The target is the SRCR domain of human lysyl oxidase homolog 2.

Target sequence: VRLRGGAYIGEGRVEVLKNGEWGTVCDDKWDLVSASVVCRELGFGSAKEAVTGSRLGQGIGPIHLNEIQCTGNEKSIIDCKFNAESQGCNHEEDAGVRCN

Starting minibinder sequence: DVARRRAETLARLLRRAFAEASDDDDAVVTIELIREGDSWQVDLDEDGARRTVVFNPNGTVDYEPDGLGGKFRAFNAVLQ

The two are predicted to dock like this:
């Protein structure tokens, strides 16, 4: 997982590496619990904000994760429950984080 | 150049933080400042765990860890 396009190091659009390609996360059902999993995976602790609506910039490439639902105990965002189909998602709906 | 100054500032803070925290001559922390076109990159290598921070001329920052997240809490504490 990586962060792109933020204004500071703990802020950015969330991108995940899957099948050899970096892709984005759709903001459908994107919440603070899921954002915190990302922030913890990156070593920042919890998330301050779950950013939606591509407010941290639009990505390019596949949308790997949709309707993500984390319990908060996952070691990586890719271990959360998600919908593999990206129906209704586009890069105007790329998820981001602001970490503590 | 803002991107350069941000990168230089981060590198200086990381070097100071690791110098203050480390009493172990065998611990290897490498901090490199690299120009990539109009962007400036800070690479931190802590015993083989690598993090890359890129400061772009448009004011954005890209961050890509190469190792386990737990090792990077000291790094993140410096940035707070």
């Amino acid at each position: 997982v990586r962060l792109r396009g933020g204004a500071y190091i703990g802020e950015g659009r969330v991108e995940v590496l899957k099948n050899g390609e970096w892709g984005t996360v759709c903001d459908d059902k994107w919440d603070l619990v899921s954002a915190s999993v990302v922030c913890r995976e990156l070593g920042f602790g919890s998330a301050k904000e779950a950013v939606t609506g591509s407010r941290l910039g639009q990505g390019i490439g596949p949308i790997h994760l949709n309707e993500i639902q984390c319990t908060g105990n996952e070691k990586s965002i890719i271990d959360c429950k998600f919908n593999a189909e990206s129906q209704g998602c586009n890069h105007e709906e790329d998820a981001g984080v602001r970490c503590n | 150049d803002v991107a350069r100054r941000r990168a230089e500032t981060l590198a200086r803070l990381l070097r100071r933080a690791f110098a203050e925290a480390s009493d172990d001559d065998d611990a290897v922390v490498t901090i490199e400042l690299i120009r990539e076109g109009d962007s400036w990159q800070v690479d931190l290598d802590e015993d083989g765990a690598r993090r890359t921070v890129v400061f772009n001329p448009n004011g954005t920052v890209d961050y890509e860890p190469d190792g386990l997240g737990g090792k990077f809490r000291a790094f993140n504490a410096v940035l707070q």

Every structure and binding outcome here is computed rather than measured.

## Variant 1

Q: Can I order L10R, V53I and E64S together without expecting to lose binding?

A: Yes, predicted binding holds about steady. Binder positions 10 (first helix) and 53 (third strand) still rest against target Ile9, and Ser64 in the binder's fourth strand still meets target Arg2. The starting design remains the best design so far.

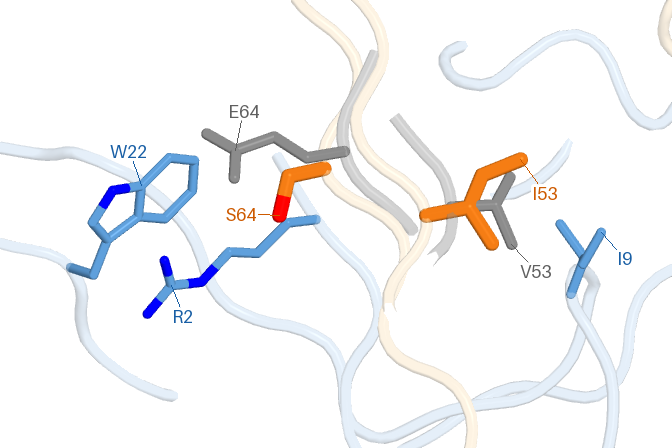
E64S and V53I near target Arg2, Ile9 and Trp22, with old side chains gray, new ones orange and target residues blue. Throughout, dashed lines are the polar contacts of just the one model drawn; the text goes by what most predictions agree on, which may be fewer bonds.

## Variant 2

Q: R6I, T60N and D62N would impair recognition of the target. True?

A: True, predicted recognition is greatly impaired. Originally, binder Arg6 hydrogen-bonds to target Ala7's backbone, binder Thr60 lies against target Gly5, and binder Asp62 forms a salt bridge with target Arg4. Removing Asp62's charge may contribute, but the rejected variant cannot be placed reliably and the substitutions are not separated.

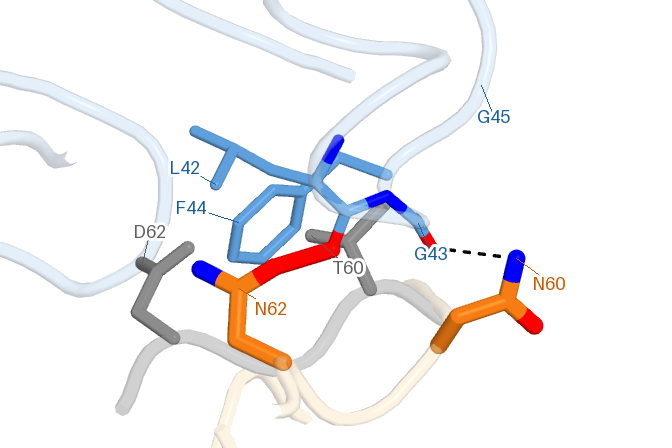
D62N and T60N, with the old binder overlaid on the new pose near target Leu42, Gly43 and Phe44.

## Variant 3

Q: Do V2L, V53I and E64S leave binding intact?

A: Yes, predicted binding is essentially untouched. Binder position 2 makes no lasting contact, Ile53 preserves the hydrophobic contact with target Ile9, and Ser64 only grazes target Arg2. None is kept.

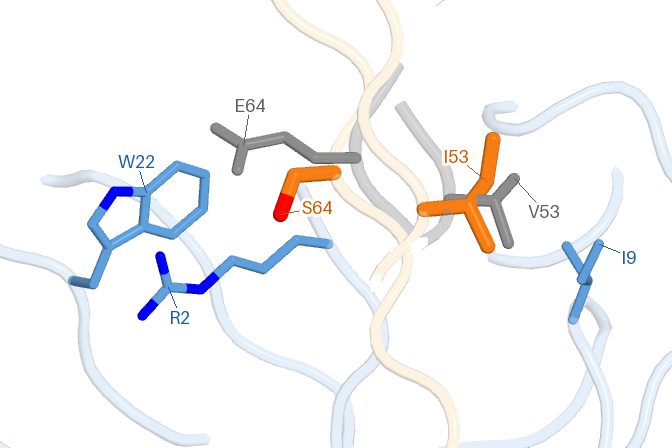
E64S and V53I near target Arg2, Ile9 and Trp22.

## Variant 4

Q: True or false: V53F, T60A and Y63F would boost affinity.

A: False; predicted affinity goes down, and the variant is dropped. Binder Val53 and Tyr63 both originally touch target Ile9. A bulky ring at 53 might crowd that spot, or the hydroxyls lost at 60 and 63 might matter, but the new pose is too uncertain to tell.

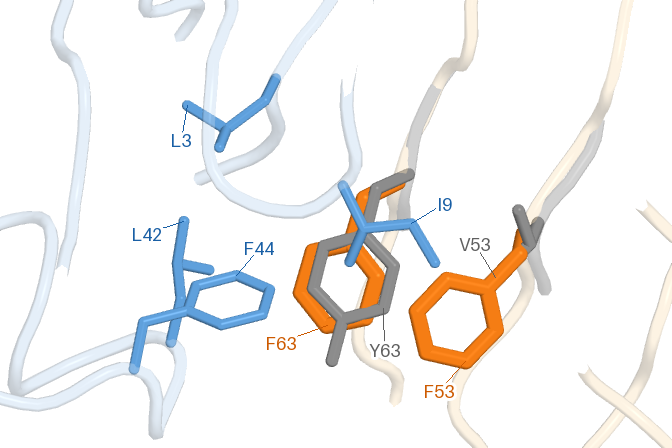
Y63F and V53F near target Leu3, Ile9, Leu42 and Phe44.

## Variant 5

Q: Does E64S alone strengthen or weaken the complex?

A: It is predicted to do neither, and is not kept. Binder Glu64 lies against target Arg2, so its negative charge seems dispensable despite that positive neighbour. This variant's placement is unreliable, leaving serine's contacts unknown.

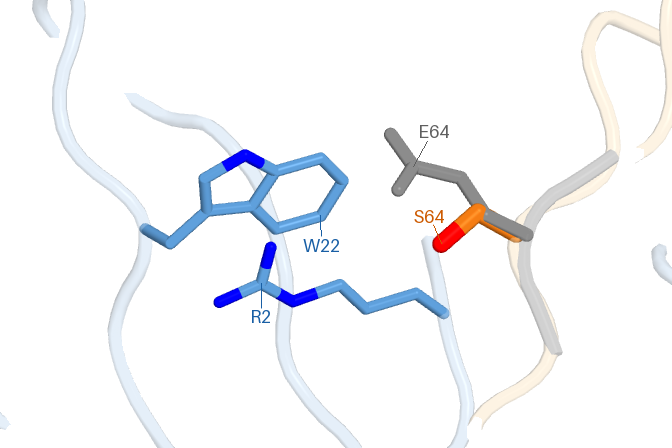
E64S near target Arg2 and Trp22.

## Variant 6

Q: What is the binding consequence of E32R, E64S and G69P?

A: Predicted binding is about unaltered. Binder loop residue Pro69 settles against target Glu41, which glycine only brushed, while Ser64 hardly reaches target Arg2. Position 32, in the binder's first strand, stays out of the interface. The starting design stands.

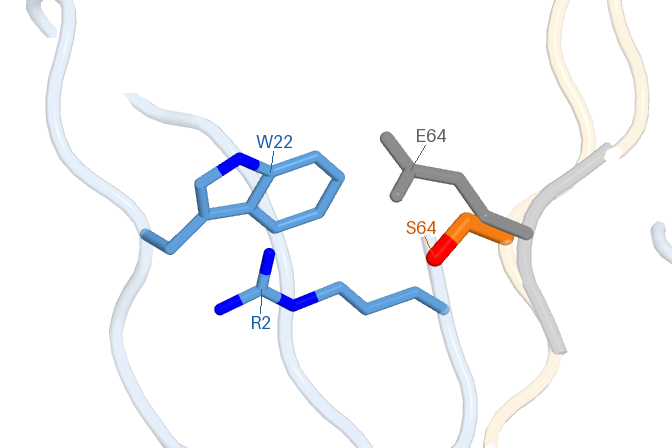
E64S beside target Arg2 and Trp22.

## Variant 7

Q: Can I order D26E, A27R and F72S without expecting to lose binding?

A: Yes, predicted binding improves slightly, making this the best design so far. Binder loop positions 26 and 27 have no stable target contact before or after, and Ser72 gives up phenylalanine's faint touch on target Leu42 and Gly43. The contacts do not explain the gain.

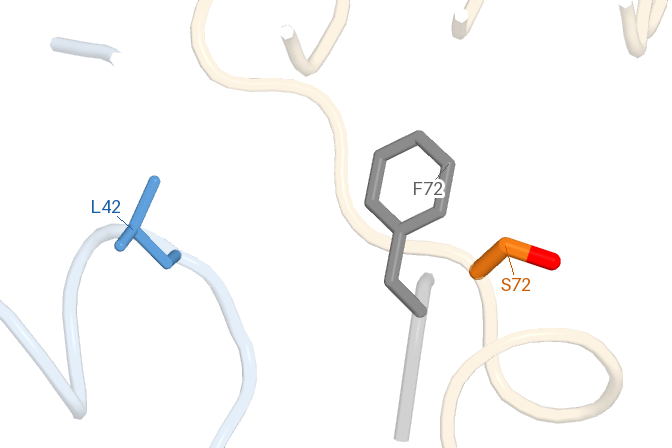
F72S near target Leu42.

## Variant 8

Q: D66P would impair recognition of the target. True?

A: Not true; predicted recognition improves, and D66P is carried forward. Neither residue at binder position 66 holds a target contact, and binder Glu64 even loses a salt bridge it had formed with target Arg2. Proline restricts the backbone, so it may steady the loop following the fourth strand.

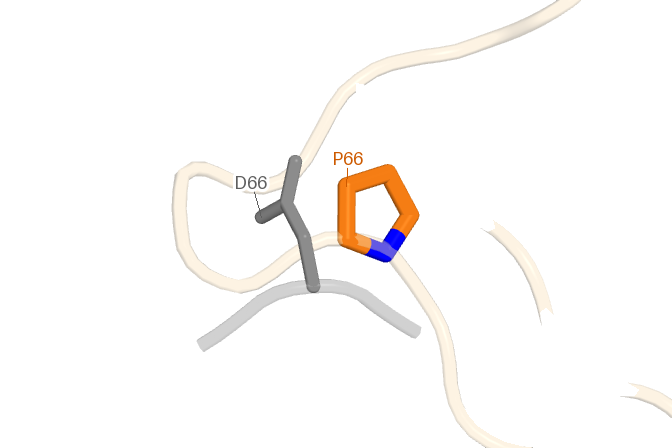
D66P, with no target residue close enough to show.

## Variant 9

Q: Do Y63M, E64S and Q80T leave binding intact?

A: No, predicted binding is severely impaired, with no dependable pose, and the variant is discarded. Binder Tyr63 had paired its backbone with target Leu3 and nestled against target Ile9 and Phe44. Since E64S was neutral alone and binder Gln80 only skimmed target Asn100, the lost aromatic ring is the likeliest cause, though unproven.

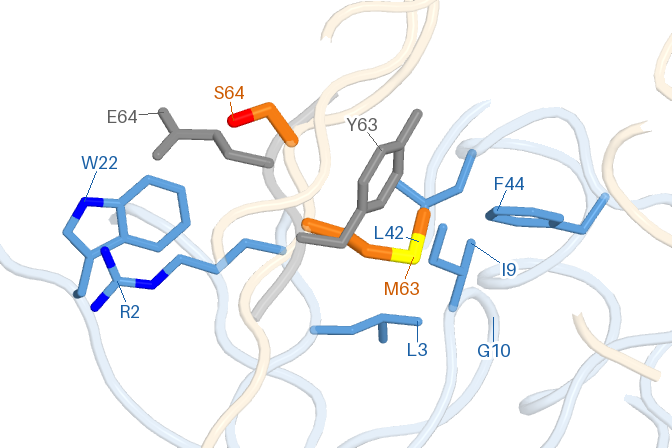
Y63M and E64S near target Arg2, Leu3, Ile9 and Phe44.

## Variant 10

Q: True or false: F75L would boost affinity.

A: False; predicted affinity stays level. In the binder's second helix, Phe75 leans on target Ile9, whereas the smaller leucine makes no lasting contact. Other binder residues around Ile9 may cover it well enough. The substitution is not kept.

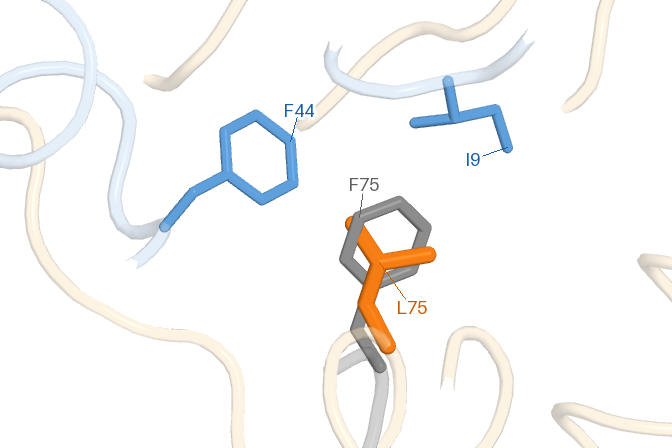
F75L near target Ile9 and Phe44.

## Variant 11

Q: Does D62E strengthen or weaken the complex?

A: It greatly weakens the predicted complex, so binder Asp62 stays. Glutamate retains the salt bridge with target Arg4 but loses the hydrogen bond to target Gly5's backbone, and binder Val61 loses its own backbone bond to Gly5. The extra methylene seems to disturb the strand pairing, suggesting that charge alone is not enough here.

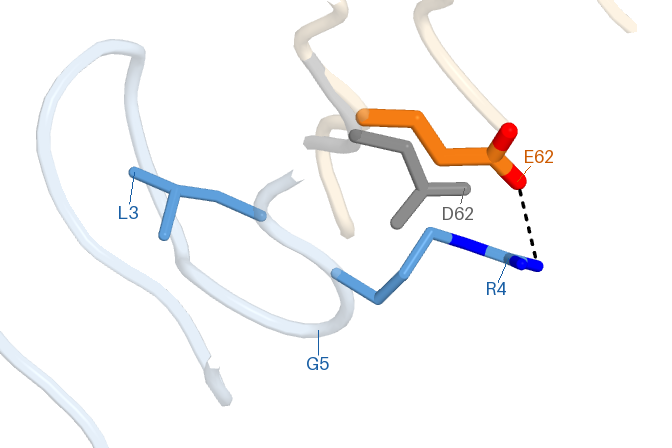
D62E near target Leu3, Arg4 and Gly5.

## Variant 12

Q: How would you summarise the effect of S22A, E64S and R73P?

A: Predicted binding is reduced, and none is kept. Binder Ser64 loosens the contact with target Arg2, a change tolerated earlier, while helical positions 22 and 73 stay clear of the target. Proline might distort the binder's second helix, but the contacts do not settle the cause.

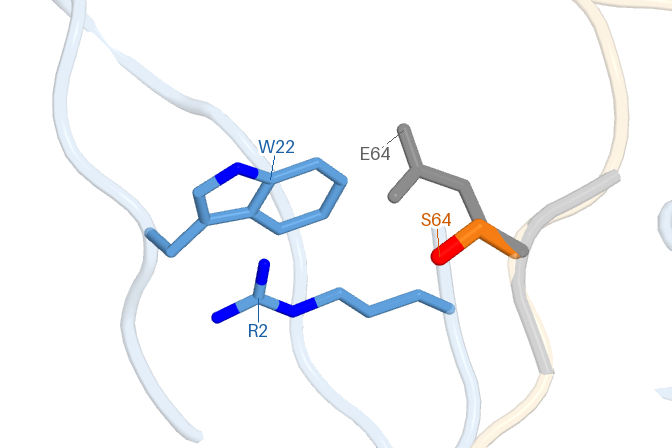
E64S next to target Arg2 and Trp22.

## Variant 13

Q: Can I order P65A without expecting to lose binding?

A: Yes, binding is predicted to hold steady. Binder loop residue Pro65 touches target Val1, Arg2 and Leu42. Alanine retains only the Leu42 contact, so a small nonpolar side chain may suffice. The best design so far keeps proline.

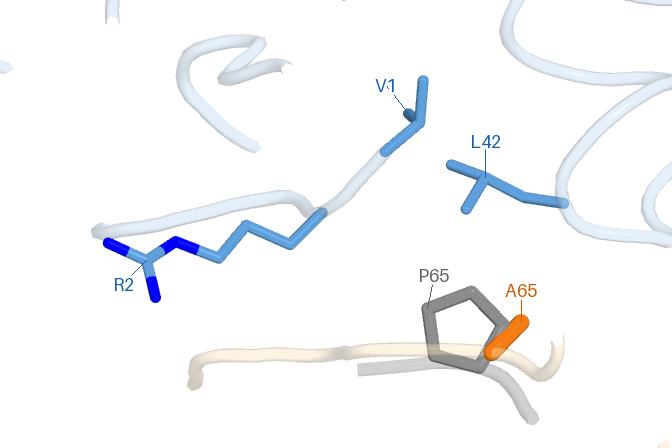
P65A near target Val1, Arg2 and Leu42.

## Variant 14

Q: R6I, V61Q and D62Y would impair recognition of the target. True?

A: True, predicted recognition suffers badly, and the variant is set aside without a trustworthy pose. Polar glutamine replaces binder Val61, which sat against target Tyr8 and Ile9. Tyrosine cannot form the salt bridge to target Arg4, nor can isoleucine's side chain hydrogen-bond to target Ala7. Any of these could contribute.

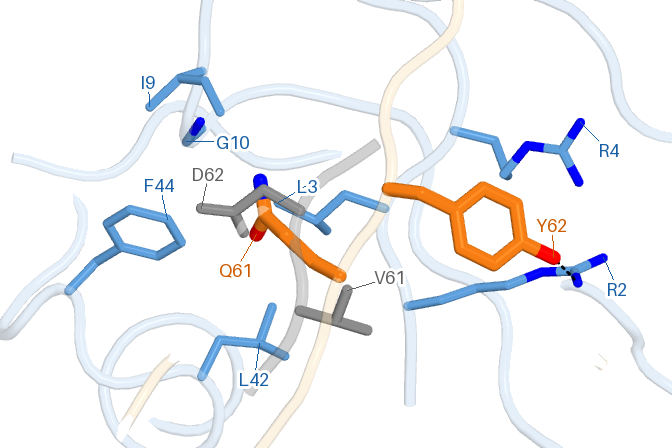
V61Q and D62Y, with the old binder overlaid on the new pose near target Leu3, Arg4, Ile9 and Phe44.

## Variant 15

Q: Do R27E, R35Q and P65S leave binding intact?

A: No, predicted binding is impaired, and none is kept. Binder Ser65 only brushes target Val1, Glu41 and Leu42. Polar serine may suit Leu42 less well than proline or alanine does, although binder positions 27 and 35, both outside the interface, also lose positive charge.

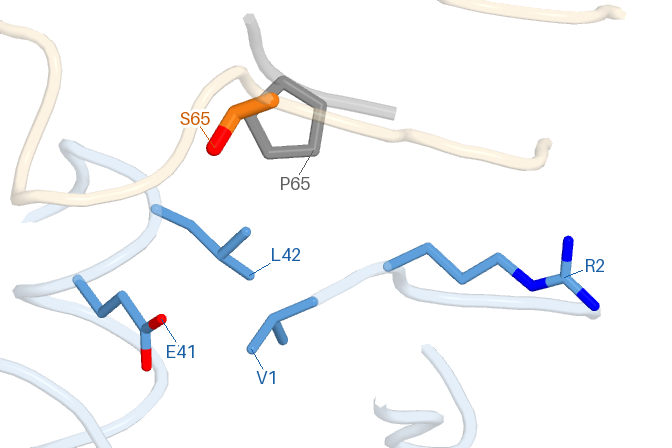
P65S near target Val1, Arg2, Glu41 and Leu42.

## Variant 16

Q: True or false: D1S, I34R and L68A would boost affinity.

A: True, predicted affinity goes up, and this becomes the best design so far. The substitutions lie at the binder's N-terminus, in its first strand and in the loop after its fourth strand. None of these positions steadily touches the target before or after, so the contacts leave the gain unexplained.

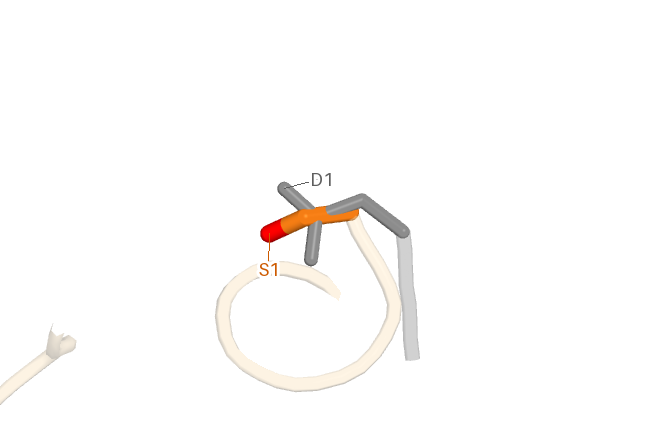
D1S, with no target residue close enough to show.

## Variant 17

Q: Do D23R, G70E and K71P strengthen or weaken the complex?

A: Neither, by prediction, and they are not kept. In the binder's loops, position 23 stays out of contact, Glu70 loses glycine's light touch on target Leu42 and Gly43, and Pro71 meets Gly43 as lysine did. Binder Leu10 and Phe75 come away from target Ile9 without evident net cost.

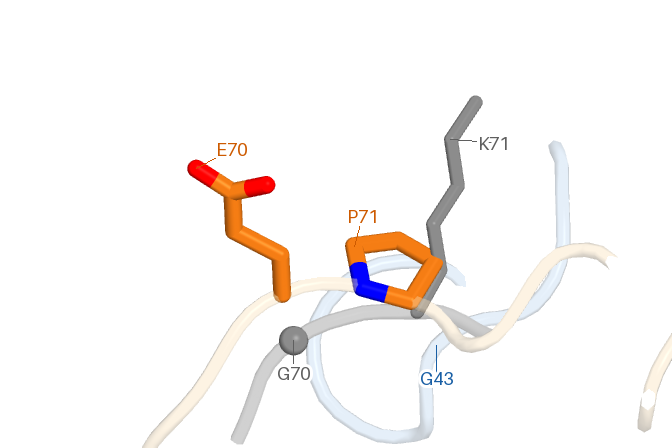
K71P and G70E near target Gly43.

## The overall best design

Variant 16 is the overall best, carrying D1S, D26E, A27R, I34R, D66P, L68A and F72S. Its predicted binding is far better than the starting design's, and its interface is modelled with moderate confidence.

Final sequence: SVARRRAETLARLLRRAFAEASDDDERVVTIELRREGDSWQVDLDEDGARRTVVFNPNGTVDYEPPGAGGKSRAFNAVLQ

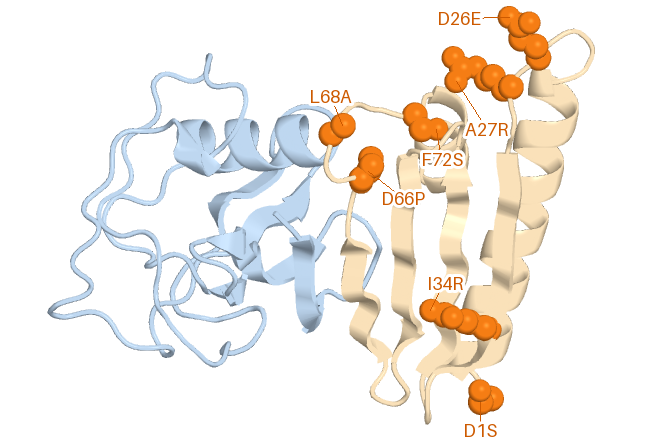
The final complex, with the target pale blue, the binder pale orange and side chains that differ from the start as orange spheres.

## What the target wants

The predictions favor a binder strand whose backbone pairs with target Leu3, Gly5 and Gly6. On that strand, they favor a compact hydrophobic Val61, a short acidic Asp62 facing target Arg4, and an aromatic Tyr63 against target Ile9, Leu42 and Phe44. The case for Asp62 is clearest, since the other two were changed only in combinations.

Binder Leu10, Val53, Phe75 and Leu79 form a more forgiving hydrophobic surround for target Ile9, while binder Arg6 hydrogen-bonds to target Ala7. Binder position 64 accepts serine, and 65 appears to prefer a small nonpolar residue. The predicted gains come from positions with little or no target contact, most clearly proline at 66.

The predictions argue against lengthening binder Asp62, even with its charge preserved. More tentatively, they disfavor removing that charge, replacing Arg6 or Tyr63, putting polar residues at 61 or 65, or introducing a bulky ring at 53 or proline at 73.